Substitutions in a minibinder against a PIN domain-containing protein

The target was a PIN domain-containing protein: MGKNKMAVFLDTGFLLAVKNKDDKNFQIAQSWMSRFLKNEFGEVFTSTLVFNELVTLALVRIKRPDFAINLGNYILKSRKIKIISFTDDDFKNSWETFQKFKEKKLSFTDSSILIHCKRLNCNFLATFDKHFKGLIPSNLS

The starting binder was: SPDDDMNDLLINMADDVADVNSPKAKAAFDKEAEAMDKNTKMNALAKKAREAGDDSEEVKEAVKKAAKEIKKMRKEVYKMLKEVLEDQEAAEN

Here is the predicted structure of the unmutated complex.
């Protein structure tokens, strides 16, 4: 088996959990993040669409504006986390994916994650959303 | 809590490490993994005792001892990562 290109994608719920000590998944998320930051799963990605959802949820659902800003700044300055743009093609493909998977109740952001994982060859997804089970290998297994 | 702040600091420091495979970085990450494993085991013990209604002094002392050891291990990881980042900065200057 020659050189394998490995990559992991970090979704909204995972990123919220890793930095929110009140999240029920806080400890588990930190344990996985330690492994991702060692590049055990290769390059580490997220997206501008995930970033948008993330800081918005931190602000409006968790109601912690300083936390939202600090979390956003952590991701933006990270040496390890690569933030992928959401292109016009990504938008079109995500909408098609959303329609295709309507019965699985994937959100538009979830659909965009599948599109990005395919385009980036991410062979692992960091998530706590059970709707991804069976679609892509993840920390849920 | 102060322990949660330490974990957050350690994650941020690990994120700044450019060469995760250097001997010093690997040593720091191995110690961090050990601390996280011990923390998981401590939390499992505490949870099982609560569910069983076991508030014996033996369980309380075991949890207290583990918490103290984890805190010491996390301080050690901090020092190790600080040295890695200082070496990294010196090499870049």
């Amino acid at each position: 088996m020659g050189k394998n290109k490995m990559a992991v994608f970090l979704d909204t719920g995972f990123l919220l959990a890793v930095k929110n000590k009140d999240d029920k998944n806080f400890q588990i998320a930190q344990s996985w993040m330690s492994r991702f930051l060692k590049n055990e799963f290769g390059e580490v990605f997220t997206s501008t669409l995930v970033f948008n959802e993330l800081v918005t949820l931190a602000l409006v659902r968790i109601k912690r504006p300083d936390f939202a800003i600090n979390l956003g700044n952590y991701i933006l300055k990270s040496r390890k986390i690569k933030i992928i743009s959401f292109t016009d093609d990504d938008f079109k493909n995500s909408w098609e994916t959303f329609q295709k998977f309507k019965e699985k109740k994937l959100s538009f952001t979830d659909s965009s994650i599948l599109i990005h994982c395919k385009r980036l060859n991410c062979n692992f997804l960091a998530t706590f959303d059970k709707h991804f089970k069976g679609l892509i290998p993840s920390n849920l297994s | 809590s102060p322990d949660d702040d330490m974990n957050d600091l350690l994650i941020n420091m690990a994120d700044d490490v450019a060469d995760v495979n250097s001997p010093k970085a690997k040593a720091a990450f191995d110690k961090e993994a050990e601390a996280m494993d011990k923390n998981t085991k401590m939390n499992a013990l505490a949870k099982k005792a609560r569910e069983a209604g076991d508030d014996s002094e033996e369980v309380k002392e075991a949890v207290k001892k583990a918490a103290k050891e984890i805190k010491k291990m996390r301080k050690e990881v901090y020092k190790m990562l600080k040295e890695v980042l200082e070496d990294q900065e010196a090499a870049e200057n």

All structures and binding changes described here were predicted by computation rather than observed in experiments.

Candidate 1. Changing the binder's E to H at position 32 was predicted to diminish binding relative to the starting design, which remained the template, meaning the best design so far. In helix 2, E32 had hydrogen-bonded to target S34. The variant could not be placed reliably, so a poor fit of the histidine ring was only a possible explanation.

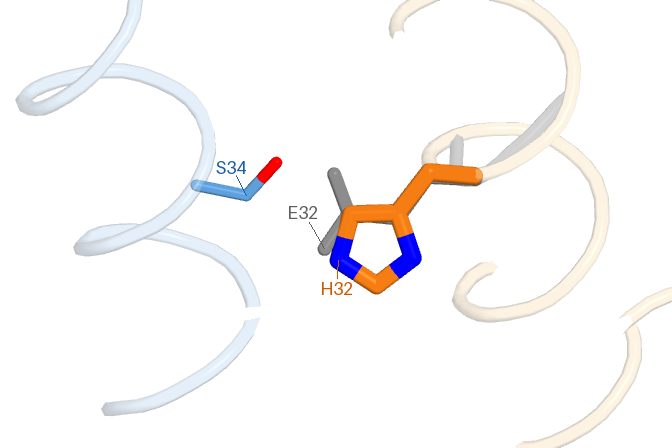
E to H at position 32, overlaid on the template's pose near target S34, with the old side chain gray, the new one orange and target residues blue. Dashes in these pictures mark polar contacts in a single prediction; the text follows the consensus of the predictions, so the two can differ.

Candidate 2. D to Q at position 15 was far inferior by the score. From helix 1, D15 had packed against target L37, Y74, S78 and K80, hydrogen-bonding to Y74, S78 and the backbone of R79 and K80. No dependable complex emerged, but longer, neutral glutamine probably could not replace a compact carboxylate among these hydrogen-bond donors.

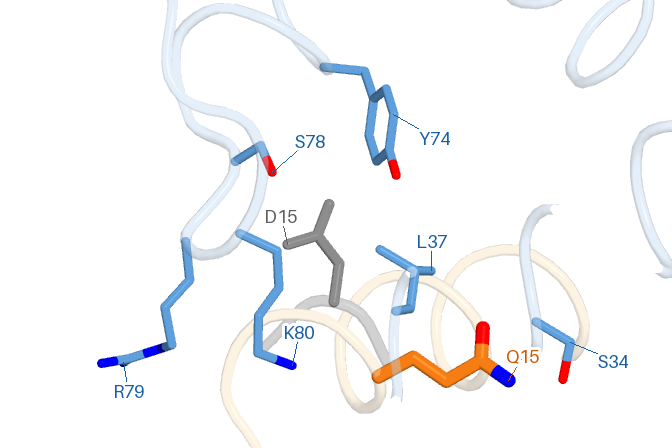
D to Q at position 15, overlaid on the template's pose among target L37, Y74, S78, R79 and K80.

Candidate 3. Pairing V to L at position 17 with N to E at position 39 was predicted to diminish binding greatly. The backbone of binder loop residue V17 had hydrogen-bonded to target K80, and the binder's N39, in helix 2, to target Q27. The new binding geometry was uncertain, and neither substitution could be blamed alone.

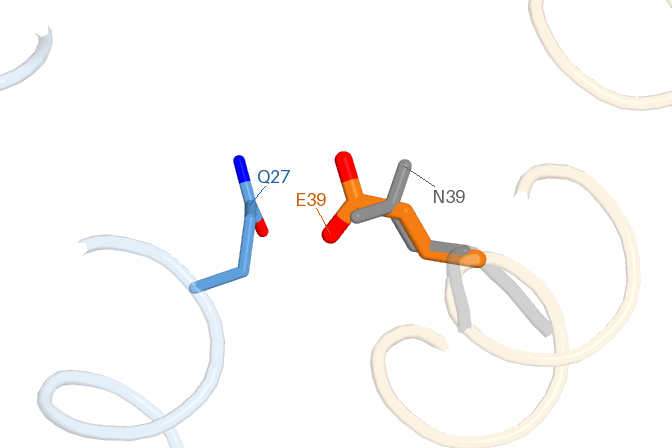
N to E at position 39, overlaid on the template's pose beside target Q27.

Candidate 4. With V to P at position 20, predicted binding diminished sharply. V20, in the binder's loop, had rested against target K38. Proline restricts the backbone and removes its amide hydrogen, so it may have distorted the loop, although the modelled complex was too uncertain to confirm this.

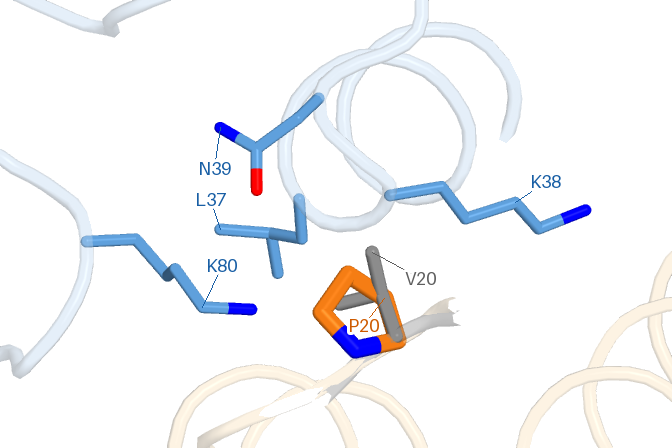
V to P at position 20, with target L37, K38, N39 and K80.

Candidate 5. V to E at position 20, together with M to A at position 36, was much inferior by the score. Binder V20 had contacted target K38, while M36 in helix 2 had covered target Q30, S31 and S34. Both substitutions reduced nonpolar surface and either could have cost packing, but there was no trustworthy pose to inspect.

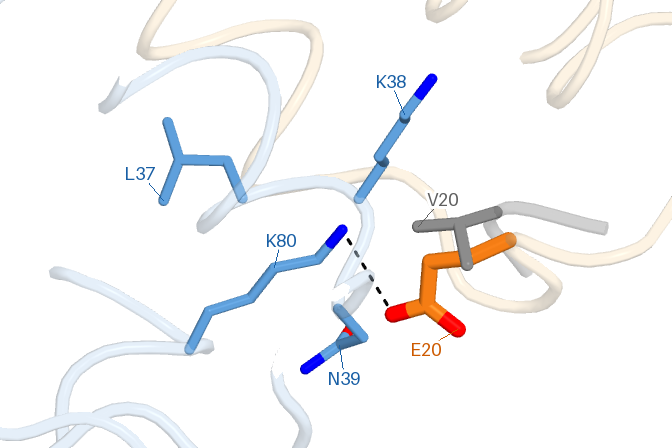
V to E at position 20, with target L37, K38, N39 and K80.

Candidate 6. D to I at position 8 and N to H at position 43 were together predicted to boost binding greatly. In helix 1, position 8 exchanged a salt bridge with target K19 for packing against target F26, a natural partner for a hydrophobic side chain. In helix 2, H43 lay against target Q27, which N43 had only grazed. Binder D5 also gained a salt bridge to target K21 and binder I11 reached target L37, while binder M36 lost its packing with target S31. Better packing plausibly explained the gain, though neither substitution was isolated. Both entered the template.

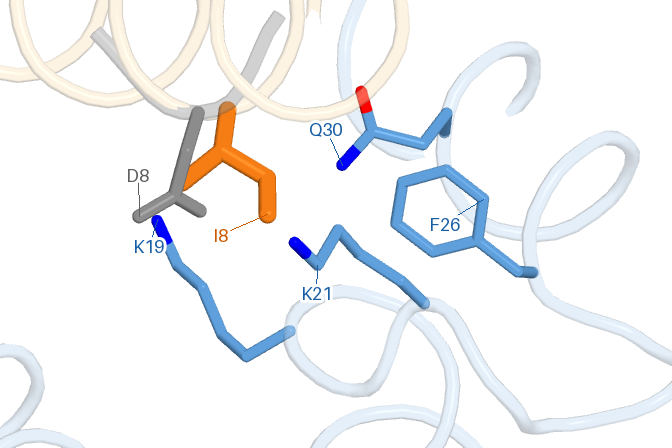
D to I at position 8, with target K19, K21, F26 and Q30.

Candidate 7. F to Q at position 29 was far inferior to the new template by the score. In helix 2, F29 had leaned on target K38. The variant's placement was unresolved, but lysine has a long hydrocarbon stem, which a polar amide would probably cover less favorably.

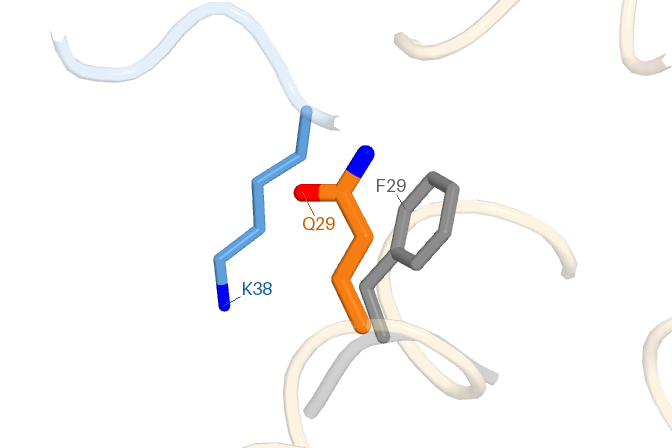
F to Q at position 29, overlaid on the template's pose beside target K38.

Candidate 8. The substitution of D to Q at position 16 was predicted to boost binding and was carried forward. At the end of helix 1, D16 had hydrogen-bonded through its backbone to target R79. Q16 instead packed against R79 and hydrogen-bonded to the target backbone at K77, probably helped by its longer reach. Binder M36 regained target S31, although binder A14 and D15 lost hydrogen bonds to target K80.

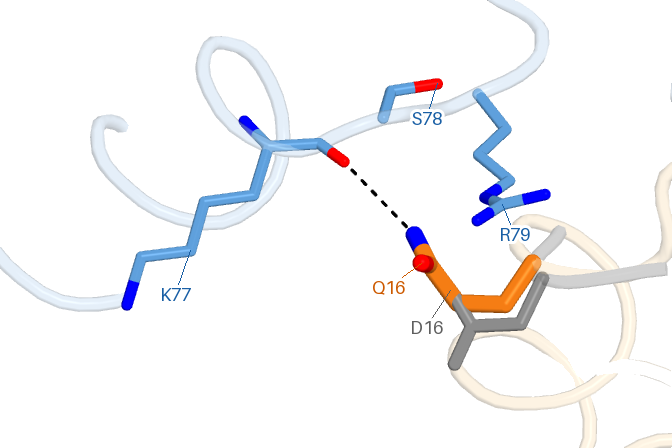
D to Q at position 16, with target K77, S78 and R79.

Candidate 9. Combining N to Y at position 7 with M to L at position 36 greatly diminished predicted binding. N7 in helix 1 had hydrogen-bonded to and packed against target Q30, and binder M36 had contacted target Q30 and S31. A bulky ring or a branched chain might have crowded this patch, but the variant had no reliable pose, and the two effects could not be separated.

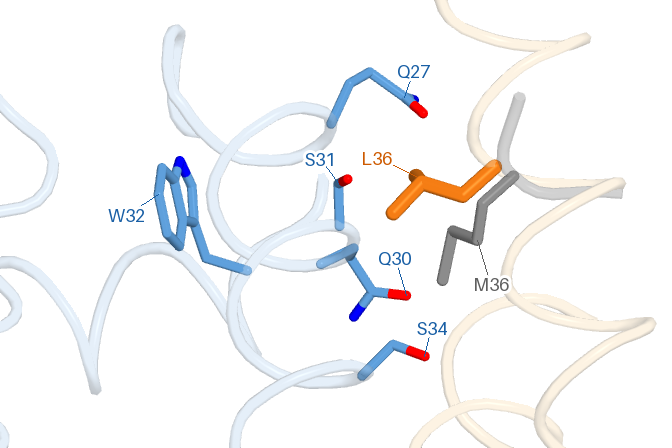
M to L at position 36, overlaid on the template's pose near target Q27, Q30, S31, W32 and S34.

Candidate 10. D to S at position 5 plus N to K at position 12, both in helix 1, proved inferior by the score. S5 made a hydrogen bond to target K21 in place of the salt bridge. K12 still touched target Y74 but lost the hydrogen bond to target K19. Both changes made the binder more positive near target lysines, a plausible penalty.

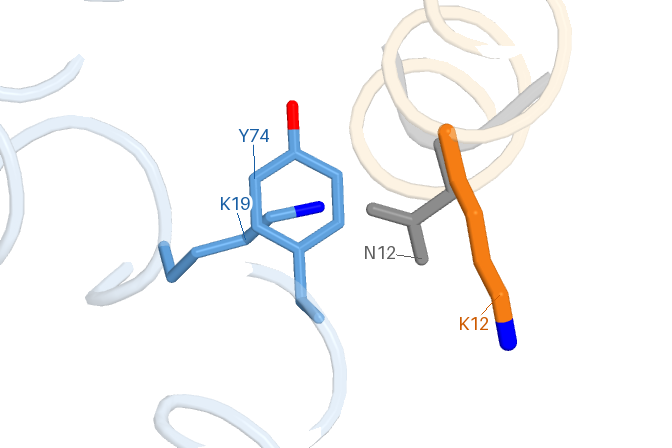
N to K at position 12, with target K19 and Y74.

Candidate 11. D to Q at position 15, now made on the updated template, was again predicted to diminish binding severely. Binder D15 had still hydrogen-bonded to target Y74, S78 and the R79 backbone. Glutamine again gave no credible complex, suggesting that gains elsewhere had not made this network dispensable.

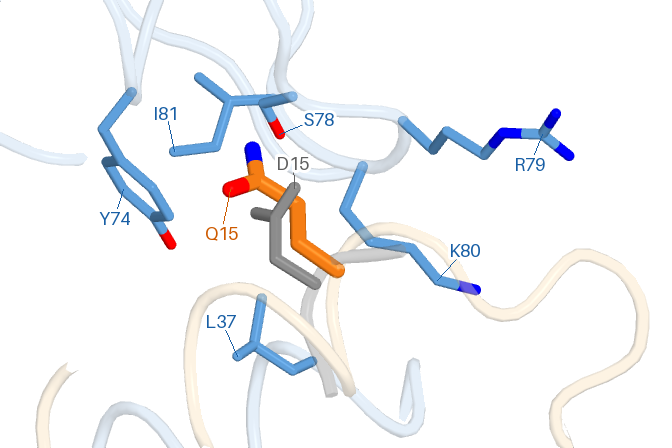
D to Q at position 15, overlaid on the template's pose among target L37, Y74, S78, R79, K80 and I81.

Candidate 12. V to Y at position 17, with E to Y at position 92, was greatly inferior by the score. Binder V17 had hydrogen-bonded through its backbone to target K80, and E92 in helix 3 had formed a salt bridge with target R79. Added loop bulk or lost charge could have been responsible, but the new arrangement was too uncertain to tell.

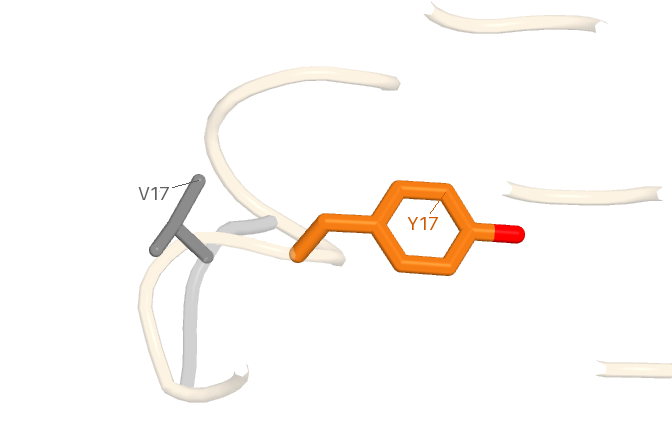
V to Y at position 17, with no target residue near enough to be drawn.

Candidate 13. F to L at position 29 was predicted to boost binding strongly, and this candidate became the template. Like phenylalanine, L29 packed against target K38. That lysine also gained a salt bridge with binder D30 and packing with binder A33, while binder T40 hydrogen-bonded to the target's Q27 backbone. Hydrogen bonds from binder D4 and N39 to target Q27, and from binder N7 to target Q30, disappeared. The smaller hydrophobic side chain may have let helix 2 settle more snugly.

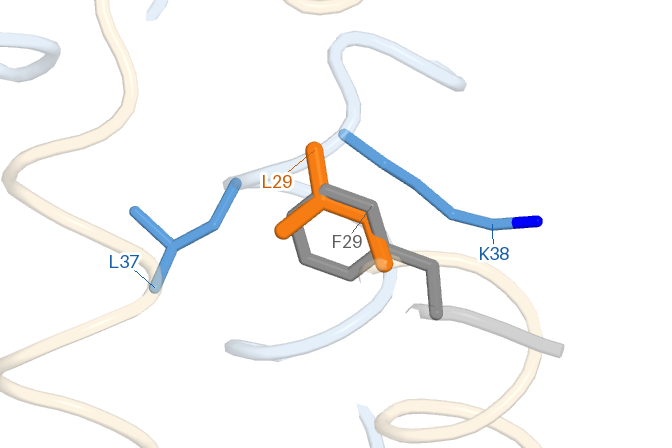
F to L at position 29, with target L37 and K38.

Candidate 14. D to E at position 5 and A to V at position 18 left predicted binding about the same, and neither was kept. Binder E5 only brushed target K21, losing the salt bridge, whereas V18 in the loop contacted target R79 more fully than alanine had. The effects may have cancelled, or both may have been small.

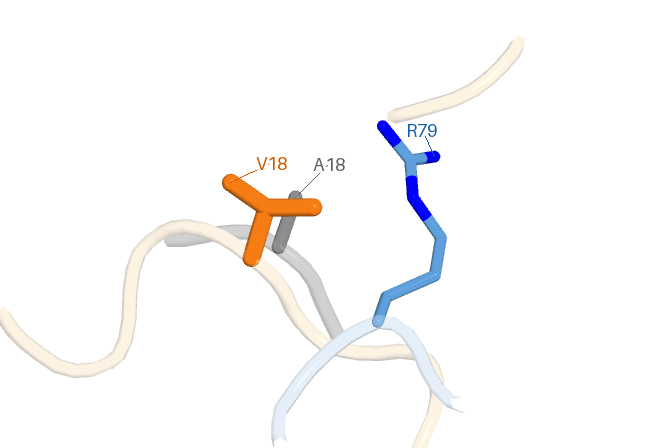
A to V at position 18, with target R79.

Candidate 15. Q to D at position 88 was roughly level by the score, so the template stood. In helix 3, D88 turned a marginal contact with target R79 into a salt bridge. Binder A18 gained contacts with target N39 and K80, and binder D19 with target R79. Possibly offsetting these, binder D15 lost its backbone-to-backbone hydrogen bond with target R79, and binder V20 its packing with target K38 and N39.

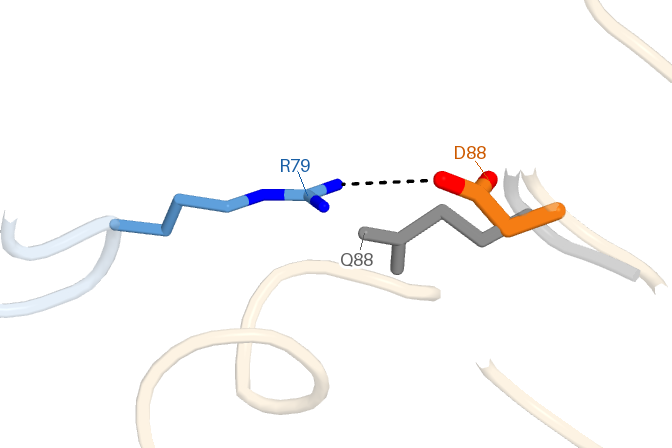
Q to D at position 88, with target R79.

Candidate 16. E to A at position 32 made little difference to predicted binding and was not retained. Alanine gave up the hydrogen bond to target S34. Binder I11 gained packing with target Q30 and S34, and binder A18 with target L37, while binder D15 and V20 lost the same contacts as in candidate 15. The S34 bond therefore seemed dispensable, suggesting that the earlier penalty here came from histidine itself.

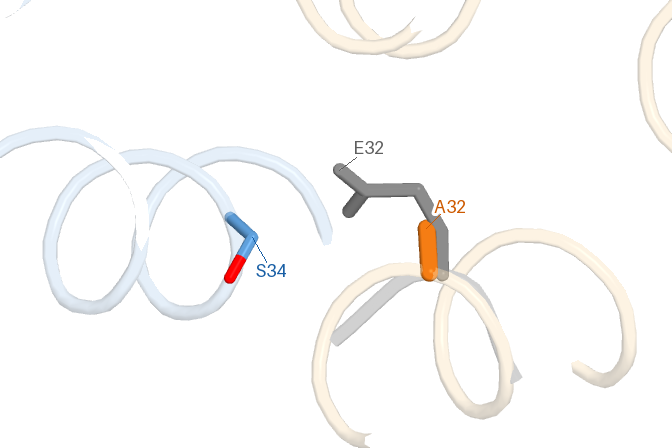
E to A at position 32, with target S34.

The best design was candidate 13, far superior to the start by the score. It carried D to I at position 8, D to Q at position 16, F to L at position 29 and N to H at position 43, and its interface was predicted with confidence.

Its sequence was: SPDDDMNILLINMADQVADVNSPKAKAALDKEAEAMDKNTKMHALAKKAREAGDDSEEVKEAVKKAAKEIKKMRKEVYKMLKEVLEDQEAAEN

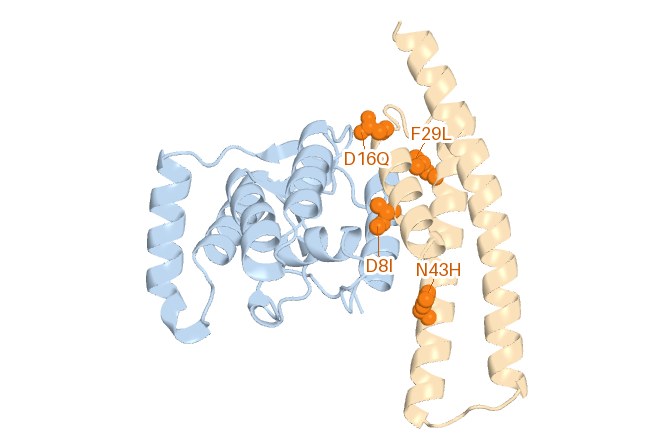
The final complex, with the target pale blue, the binder pale orange and side chains that differ from the start as orange spheres.

Against this target, the predictions favored a short carboxylate at binder position 15, hydrogen-bonded to target Y74, S78 and the R79 backbone, with glutamine at 16 reaching the target's K77 backbone. They favored hydrophobic packing on target K38 from position 29, where leucine surpassed phenylalanine. Isoleucine at 8 against target F26 and histidine at 43 against target Q27 were favored as a pair. The preferred binder also kept nonpolar I11, V17, V20 and M36, polar N12, and acidic D5 and E92 facing target K21 and R79, although their individual contributions were mostly unresolved.

The predictions disfavored glutamine at 15 or 29, proline at 20 and histidine at 32. Larger residues at 17, replacements for M36 and added positive charge near target K19 and K21 also fared poorly, but only in paired substitutions. An extra salt bridge from position 88 brought no predicted advantage.